Target, a DUF6922 domain-containing protein: MKTNLKPNLRRTLFWDVDYDKIKWNKNYQFIIERVLERGTFDEWKEIKRYYGIEKIKEAALQARWLDQTTLSFCSAYFKTPVNQFRCYTLRLSNPAPWVF

Starting minibinder: PPKHSPEVRALIRRLVEVMRKNEEELGDFFQPDAFEPEFFEGFPLGPLMATVAFFIRVFEGSDHKEFVRVLRQLLAQLRKEAQ

Structure prediction before any mutation:
């Protein structure tokens, strides 16, 4: 039985959903992606504590979209070429339109 | 031949010095090889800029004010050289 408290993440990080209905163990892909894109250092430490580094790597690789800054960081951090990231492959198949 | 200018390399060395002073806490985040200048010096210009920008965002609300200050100096120098 997991005894860890849920990740201590800001409510403002999840402005677009009902925070009190988040299923922290099931929704790990969504939660990890949000922290990768918008999280603070403390929130990074929280998802590392709760999910573990391997789950974070898995989520980064499978994300359909990461901005360029986050992708570059994840590639360096996990020592993984950018072409192994799903979001990179999807960009090649659907060339980016103009940035807004 | 070095990938980066002397100015960039000096800022990288300063950055790593600040990281080493805080290794106990930062070691929970950074892999051990990130505490050597060669880690950052090995990136091409674009990926280095992106990685530095990422760290600024992650650490700007933290107590690591000197780390963020040096990161901002490095990003500014990289942007200047990218023009």
């Amino acid at each position: 039985m997991k005894t860890n408290l849920k990740p201590n993440l800001r409510r403002t990080l999840f402005w677009d959903v009902d925070y009190d209905k988040i299923k922290w163990n099931k929704n790990y892909q969504f939660i990890i992606e949000r922290v990768l894109e918008r999280g603070t250092f403390d929130e990074w430490k929280e998802i590392k504590r709760y999910y573990g580094i391997e789950k974070i790597k898995e989520a980064a690789l499978q994300a359909r979209w990461l901005d360029q800054t986050t992708l570059s960081f994840c590639s360096a951090y996990f020592k993984t070429p950018v072409n192994q990231f799903r979001c990179y492959t999807l960009r090649l198949s659907n060339p980016a339109p103009w940035v807004f | 031949p070095p990938k980066h200018s002397p100015e960039v390399r000096a800022l990288i060395r300063r950055l790593v010095e600040v990281m080493r002073k805080n290794e106990e806490e930062l070691g929970d985040f950074f892999q051990p090889d990130a505490f050597e200048p060669e880690f950052f010096e090995g990136f091409p210009l674009g990926p280095l800029m992106a990685t530095v920008a990422f760290f600024i965002r992650v650490f700007e609300g933290s107590d690591h004010k000197e780390f963020v200050r040096v990161l901002r100096q490095l990003l500014a120098q990289l942007r200047k050289e990218a023009q």

All structures and binding outcomes here came from computed models of the complex, not from measurements.

H64F was predicted to have no real effect on binding. The binder's loop residue His64 rested against target Phe41, and phenylalanine did the same, so either ring seemed to serve. The starting design remained the template, the best design so far and the base for each new variant.

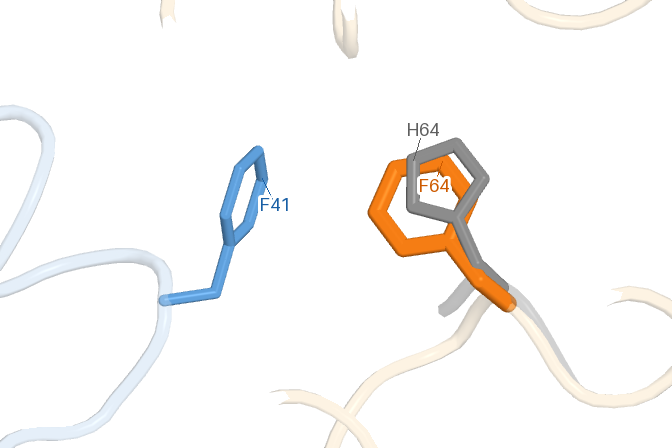
H64F beside target Phe41, with the old side chain in gray, the new one in orange and the target's residues in blue. These views use one predicted model apiece and draw its polar contacts as dashes; a bond that most other predictions lack is treated as absent in the text.

The modelled interaction between the target and the P47I variant was essentially unaffected. Pro47, in binder helix 3, only grazed target Ser72. Isoleucine also brushed target Ala76, but probably buried too little surface to matter, and was not kept.

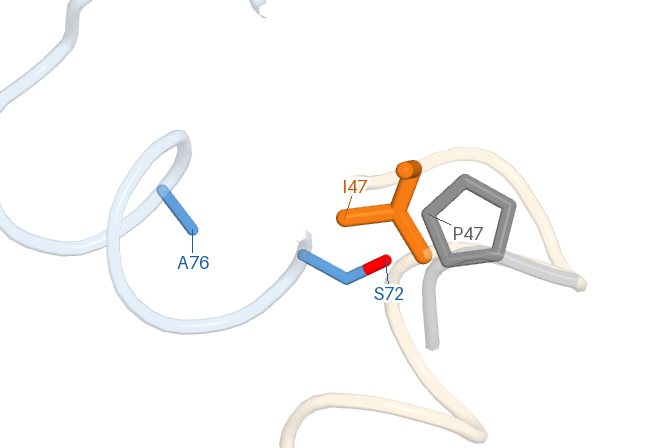
P47I with target Ser72 and Ala76.

In the F54N/R57K variant, predicted binding was far weaker than in the template. In binder helix 3, Phe54 had lain against target Thr69, Thr70 and Phe73, while Arg57 had hydrogen-bonded to the backbone of target Leu36 and Glu37 and leaned on Arg38. The variant could not be placed reliably, and the loss could not be assigned to either mutation alone.

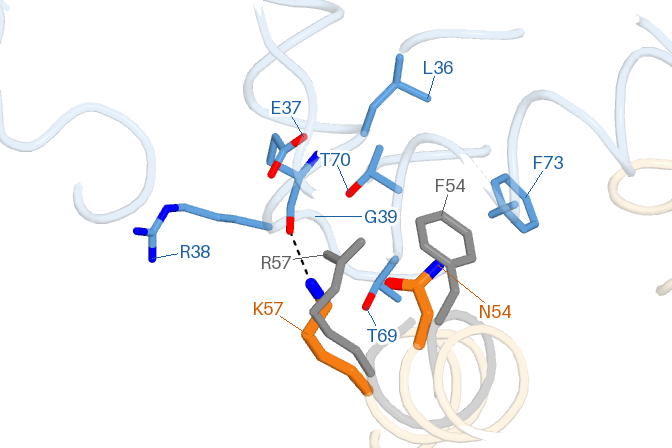
F54N/R57K with target Leu36 to Gly39, Thr69, Thr70 and Phe73.

With A50N engineered in, the binder was predicted to be a tighter partner. Ala50, in binder helix 3, had scarcely reached target Gln68, Thr69 and Ser72. Asparagine settled against them and hydrogen-bonded to Ser72, suggesting that a longer, polar side chain suited this polar patch. The variant became the template.

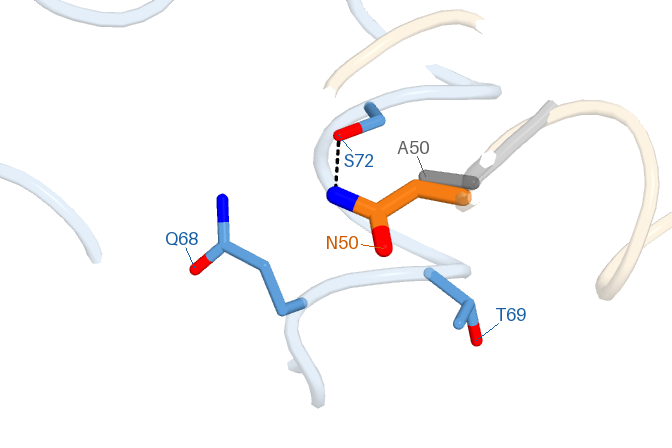
A50N with target Gln68, Thr69 and Ser72.

R57L was expected to leave the binder far less able to bind the target. The template's Arg57 donated a hydrogen bond to the backbone of target Glu37, which a leucine side chain cannot do. No dependable binding arrangement emerged, so the arginine probably helped anchor helix 3.

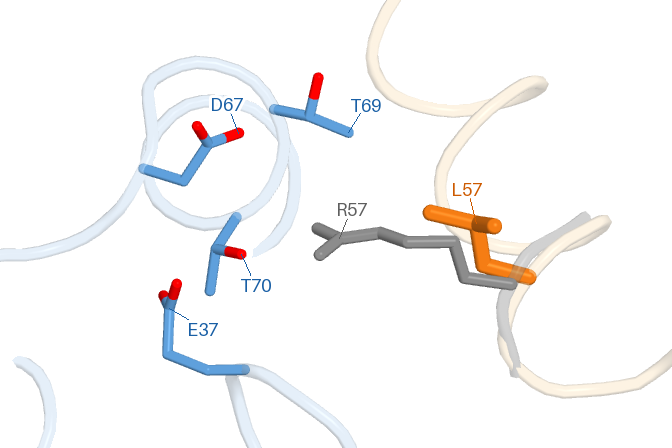
R57L with target Glu37, Asp67, Thr69 and Thr70.

Swapping in F43V/F54Y gave a stronger predicted binder. The binder's loop residue Phe43 had rested on target Ala76, whereas valine made no consistent contact. Binder Tyr54 kept the old ring's packing with target Thr69, Thr70 and Phe73, added Leu36, and hydrogen-bonded to the Leu36 backbone and to Trp44, which phenylalanine had only leaned on. Binder Phe29 also gained contact with target Tyr77. The new hydroxyl offered a plausible explanation, but neither mutation was tested alone. Both entered the template.

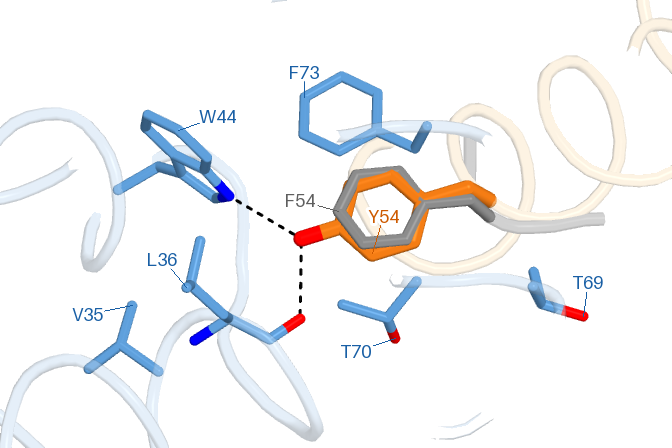
F54Y with target Val35, Leu36, Trp44, Thr69, Thr70 and Phe73.

Y54L was computed to be highly unfavorable. Leucine lacked both the ring and the hydroxyl through which binder Tyr54 engaged target Leu36, Trp44 and their neighbors, and the complex could no longer be modelled with confidence. Hydrophobicity alone appeared insufficient here.

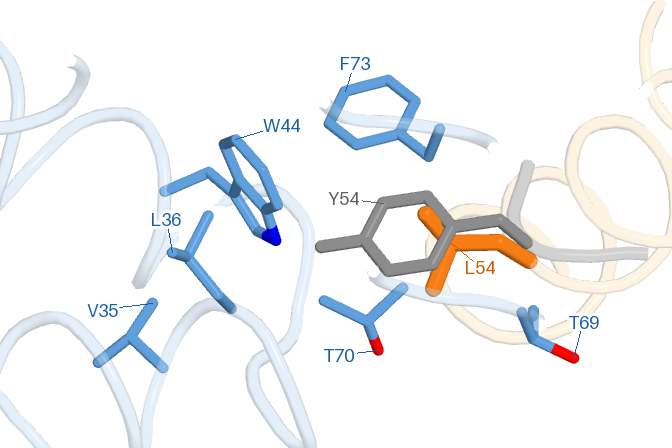
Y54L with target Leu36, Trp44, Thr69, Thr70 and Phe73.

The predicted interaction between the target and the F59S variant was about unchanged. Phe59, in binder helix 3, had lain against target Phe41, while serine found no lasting contact. Binder Phe29 and Val58 lost their packing with target Tyr77 and Trp44, respectively, but binder Leu26 now met target Phe41, perhaps compensating. The template kept Phe59.

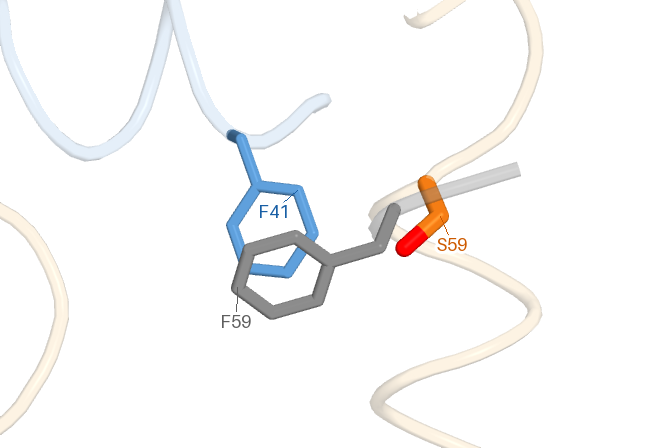
F59S with target Phe41.

In the Y54K variant, the modelled association with the target was far weaker than in the template. Binder Lys54 hydrogen-bonded to target Thr70 and the backbone of Leu36 and Glu37, and still touched Phe73. However, the rest of tyrosine's packing and its bond to target Trp44 were gone, and binder Arg57 lost the salt bridge to target Asp67 and hydrogen bond to Thr70 that it made in this template. Polar contacts apparently could not replace the ring.

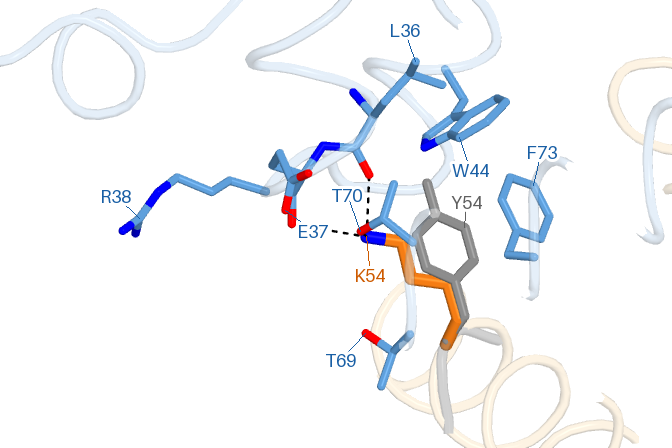
Y54K with target Leu36, Glu37, Trp44, Thr70 and Phe73.

Once F55D was introduced, the binder was predicted to be a looser partner. Phe55, in binder helix 3, had packed against target Phe73, which aspartate hardly reached, and a charge probably suited that nonpolar surface poorly. Binder Phe29 lost its packing with target Tyr77, and binder Arg57 shifted from target Asp67 and Thr70 to Leu36 and Arg38.

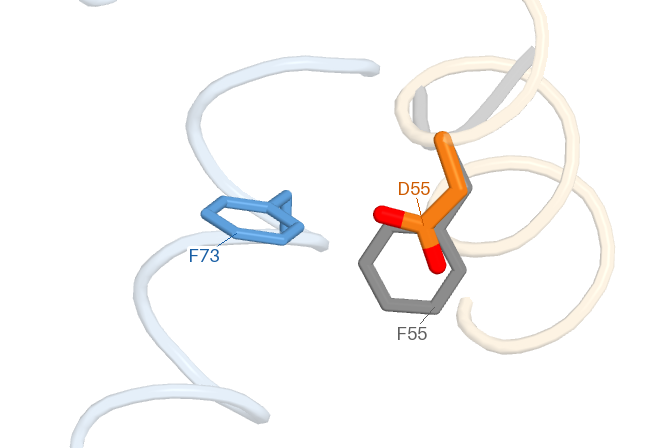
F55D with target Phe73.

R57L/V58W was expected to leave the binder much less able to bind. Binder Arg57 had engaged target Asp67 and Thr70, while its neighbor Val58 had nestled against target Phe41 and Trp44 and shared a backbone hydrogen bond with Phe41. The variant had no trustworthy placement. R57L alone had been very damaging on an earlier template, so the effect of tryptophan's bulk remained unknown.

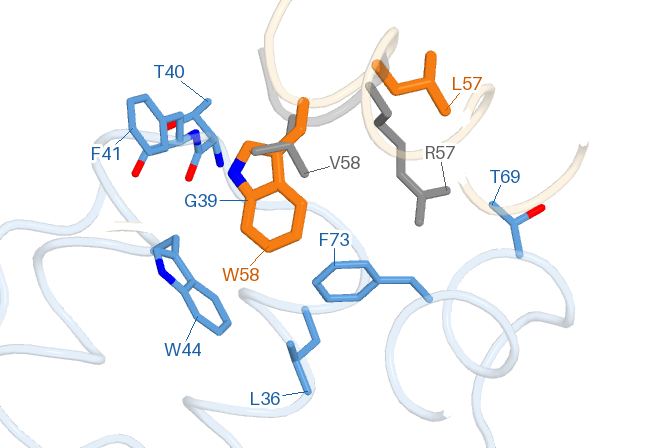
R57L/V58W with target Leu36, Phe41, Trp44, Thr69 and Phe73.

Swapping in Y54I made a far weaker binder in the models. Isoleucine retained contact with target Thr69 and Phe73 but lost tyrosine's hold on Leu36, Trp44 and Thr70. Binder Arg57 also traded target Asp67 and Thr70 for the Glu37 backbone. The short, branched side chain seemed unable to span the site.

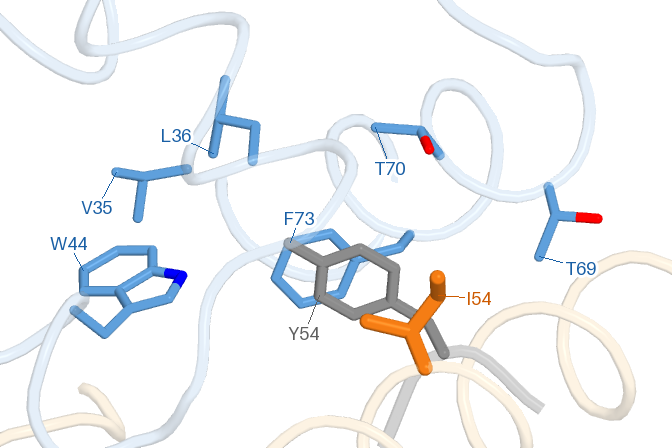
Y54I with target Leu36, Trp44, Thr69, Thr70 and Phe73.

D33S/N50L was predicted to be unfavorable. The binder's loop residue Asp33 had formed a salt bridge with target Lys79, which serine merely skimmed. Binder Leu50 fitted against target Gln68, Thr69 and Ser72 without asparagine's hydrogen bond, although the backbone of binder Pro47 now bonded to that serine. Binder Phe29 also lost its packing with target Tyr77. Either mutation could have caused the decline.

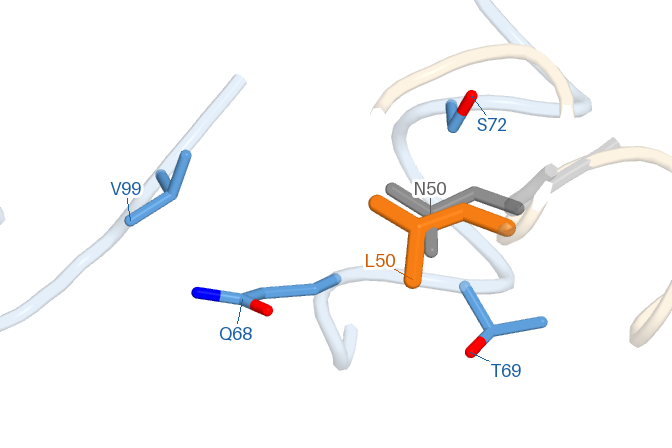
N50L with target Gln68, Thr69, Ser72 and Val99.

The computed interaction between the target and the E25R variant was largely unaffected. Glu25, in binder helix 1, had touched target Phe41 and formed a salt bridge with Lys45, whereas arginine only brushed Phe41. The tolerated charge reversal suggested that this bridge contributed little. The template stayed as it was.

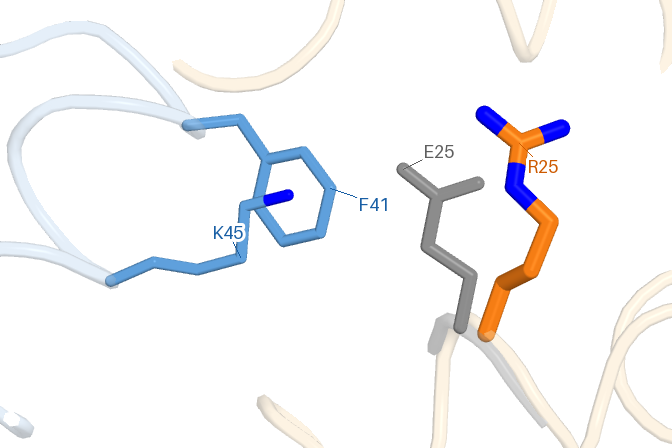
E25R with target Phe41 and Lys45.

In the F29Y variant, predicted binding was weaker than in the template. Like Phe29 in binder helix 1, tyrosine sat against target Phe41, Trp44 and Phe73 and made a backbone hydrogen bond to Tyr77, but it no longer packed against Tyr77. Target Trp44 also lost its hydrogen bond with binder Tyr54 and its contact with binder Val58. The added hydroxyl may have unsettled this aromatic cluster.

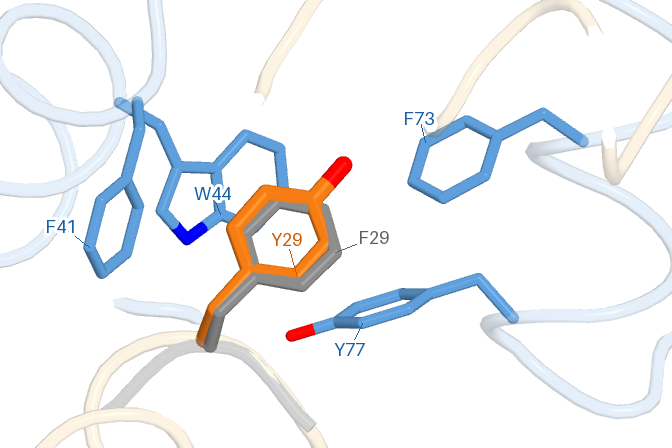
F29Y with target Phe41, Trp44, Phe73 and Tyr77.

With D28L built in, the binder was predicted to be a far tighter partner. At this position in binder helix 1, aspartate and leucine both lay against target Lys45 and hydrogen-bonded through their backbone to Lys48, so the contacts did not explain the gain. Leucine may have better suited the hydrocarbon stem of the lysine. This variant became the template.

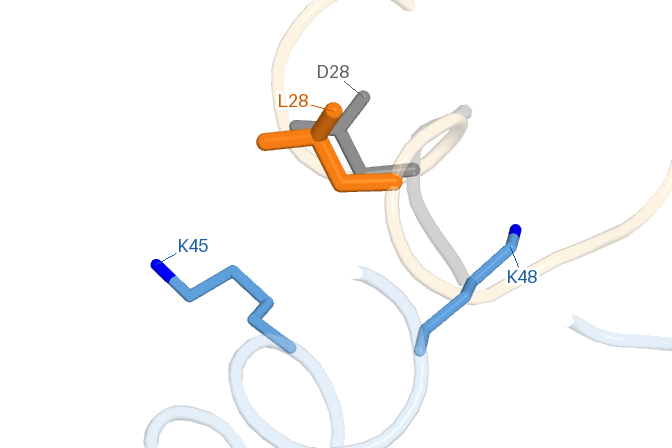
D28L with target Lys45 and Lys48.

F55I was expected to leave the binder far better able to bind the target. Isoleucine met target Phe73 as phenylalanine had, while packing against target Tyr77 passed from binder Phe29 to binder Gln31. A smaller hydrophobic side chain may have let the surfaces settle together, though these modest shifts did not clearly account for so large a gain. The mutation joined the template.

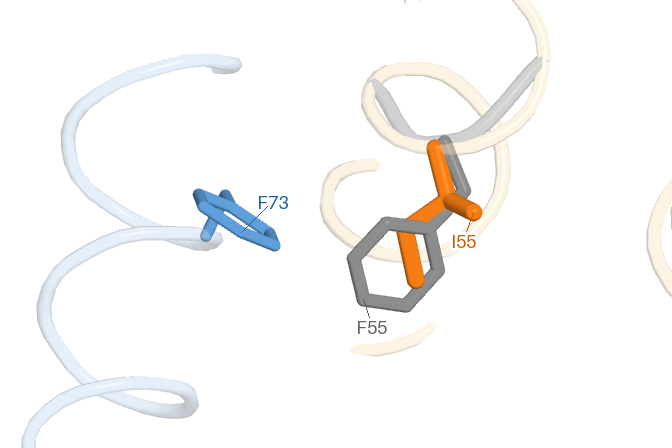
F55I with target Phe73.

Swapping in V43E gave an about equally good predicted binder. Valine and glutamate in this binder loop each made only glancing contact with target Ala76, consistent with a peripheral position that could accept a charge. Binder Thr51 lost contact with target Phe73 at no evident cost. The mutation was not carried forward.

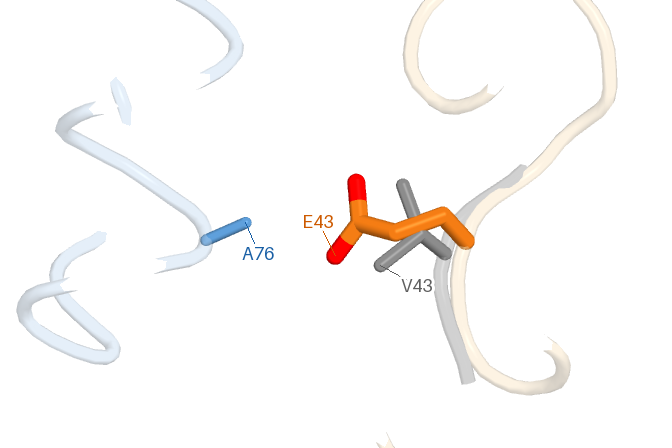
V43E with target Ala76.

Q31P had no appreciable effect on predicted binding. The binder's loop residue Gln31 had rested on target Tyr77 and hydrogen-bonded to its backbone. Proline kept only the packing, suggesting that the bond was dispensable. The template retained glutamine.

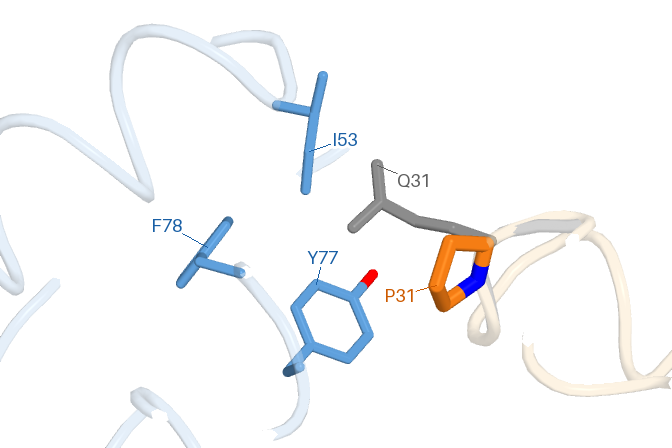
Q31P with target Ile53, Tyr77 and Phe78.

The best design overall was D28L/F43V/A50N/F54Y/F55I, which had a confidently modelled interface and was predicted to bind far better than the start.

Its sequence: PPKHSPEVRALIRRLVEVMRKNEEELGLFFQPDAFEPEFFEGVPLGPLMNTVAYIIRVFEGSDHKEFVRVLRQLLAQLRKEAQ

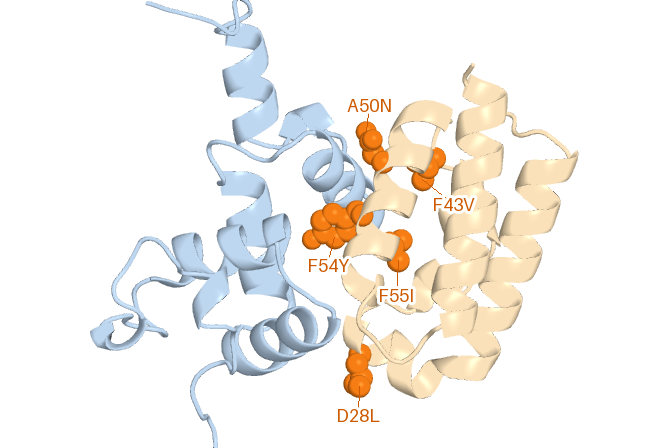
The final complex, with the target in pale blue, the binder in pale orange and the side chains that differ from the start as orange spheres.

The predictions favored a binder that covered the target's aromatic patch of Phe41, Trp44, Phe73 and Tyr77 with nonpolar side chains and made hydrogen bonds around it. Binder position 54 did best with tyrosine, whose ring lay on target Thr69, Thr70 and Phe73 while its hydroxyl reached Leu36 and Trp44. Binder position 57 favored arginine, which in the final design bonded to the target backbone from Leu36 to Gly39, and binder position 50 favored asparagine, bonded to target Ser72. The preferred nonpolar residues on the binder were Leu28, Phe29 and Ile55, alongside Val58, which was never varied alone.

Binder positions 25, 31, 43, 47, 59 and 64 each tolerated a substitution with little predicted change. The choices to avoid on the binder, according to the models, were an aliphatic residue or lysine at 54, leucine at 57, a negative charge at 55, an added hydroxyl at 29, and the joint loss of the polar contacts at 33 and 50.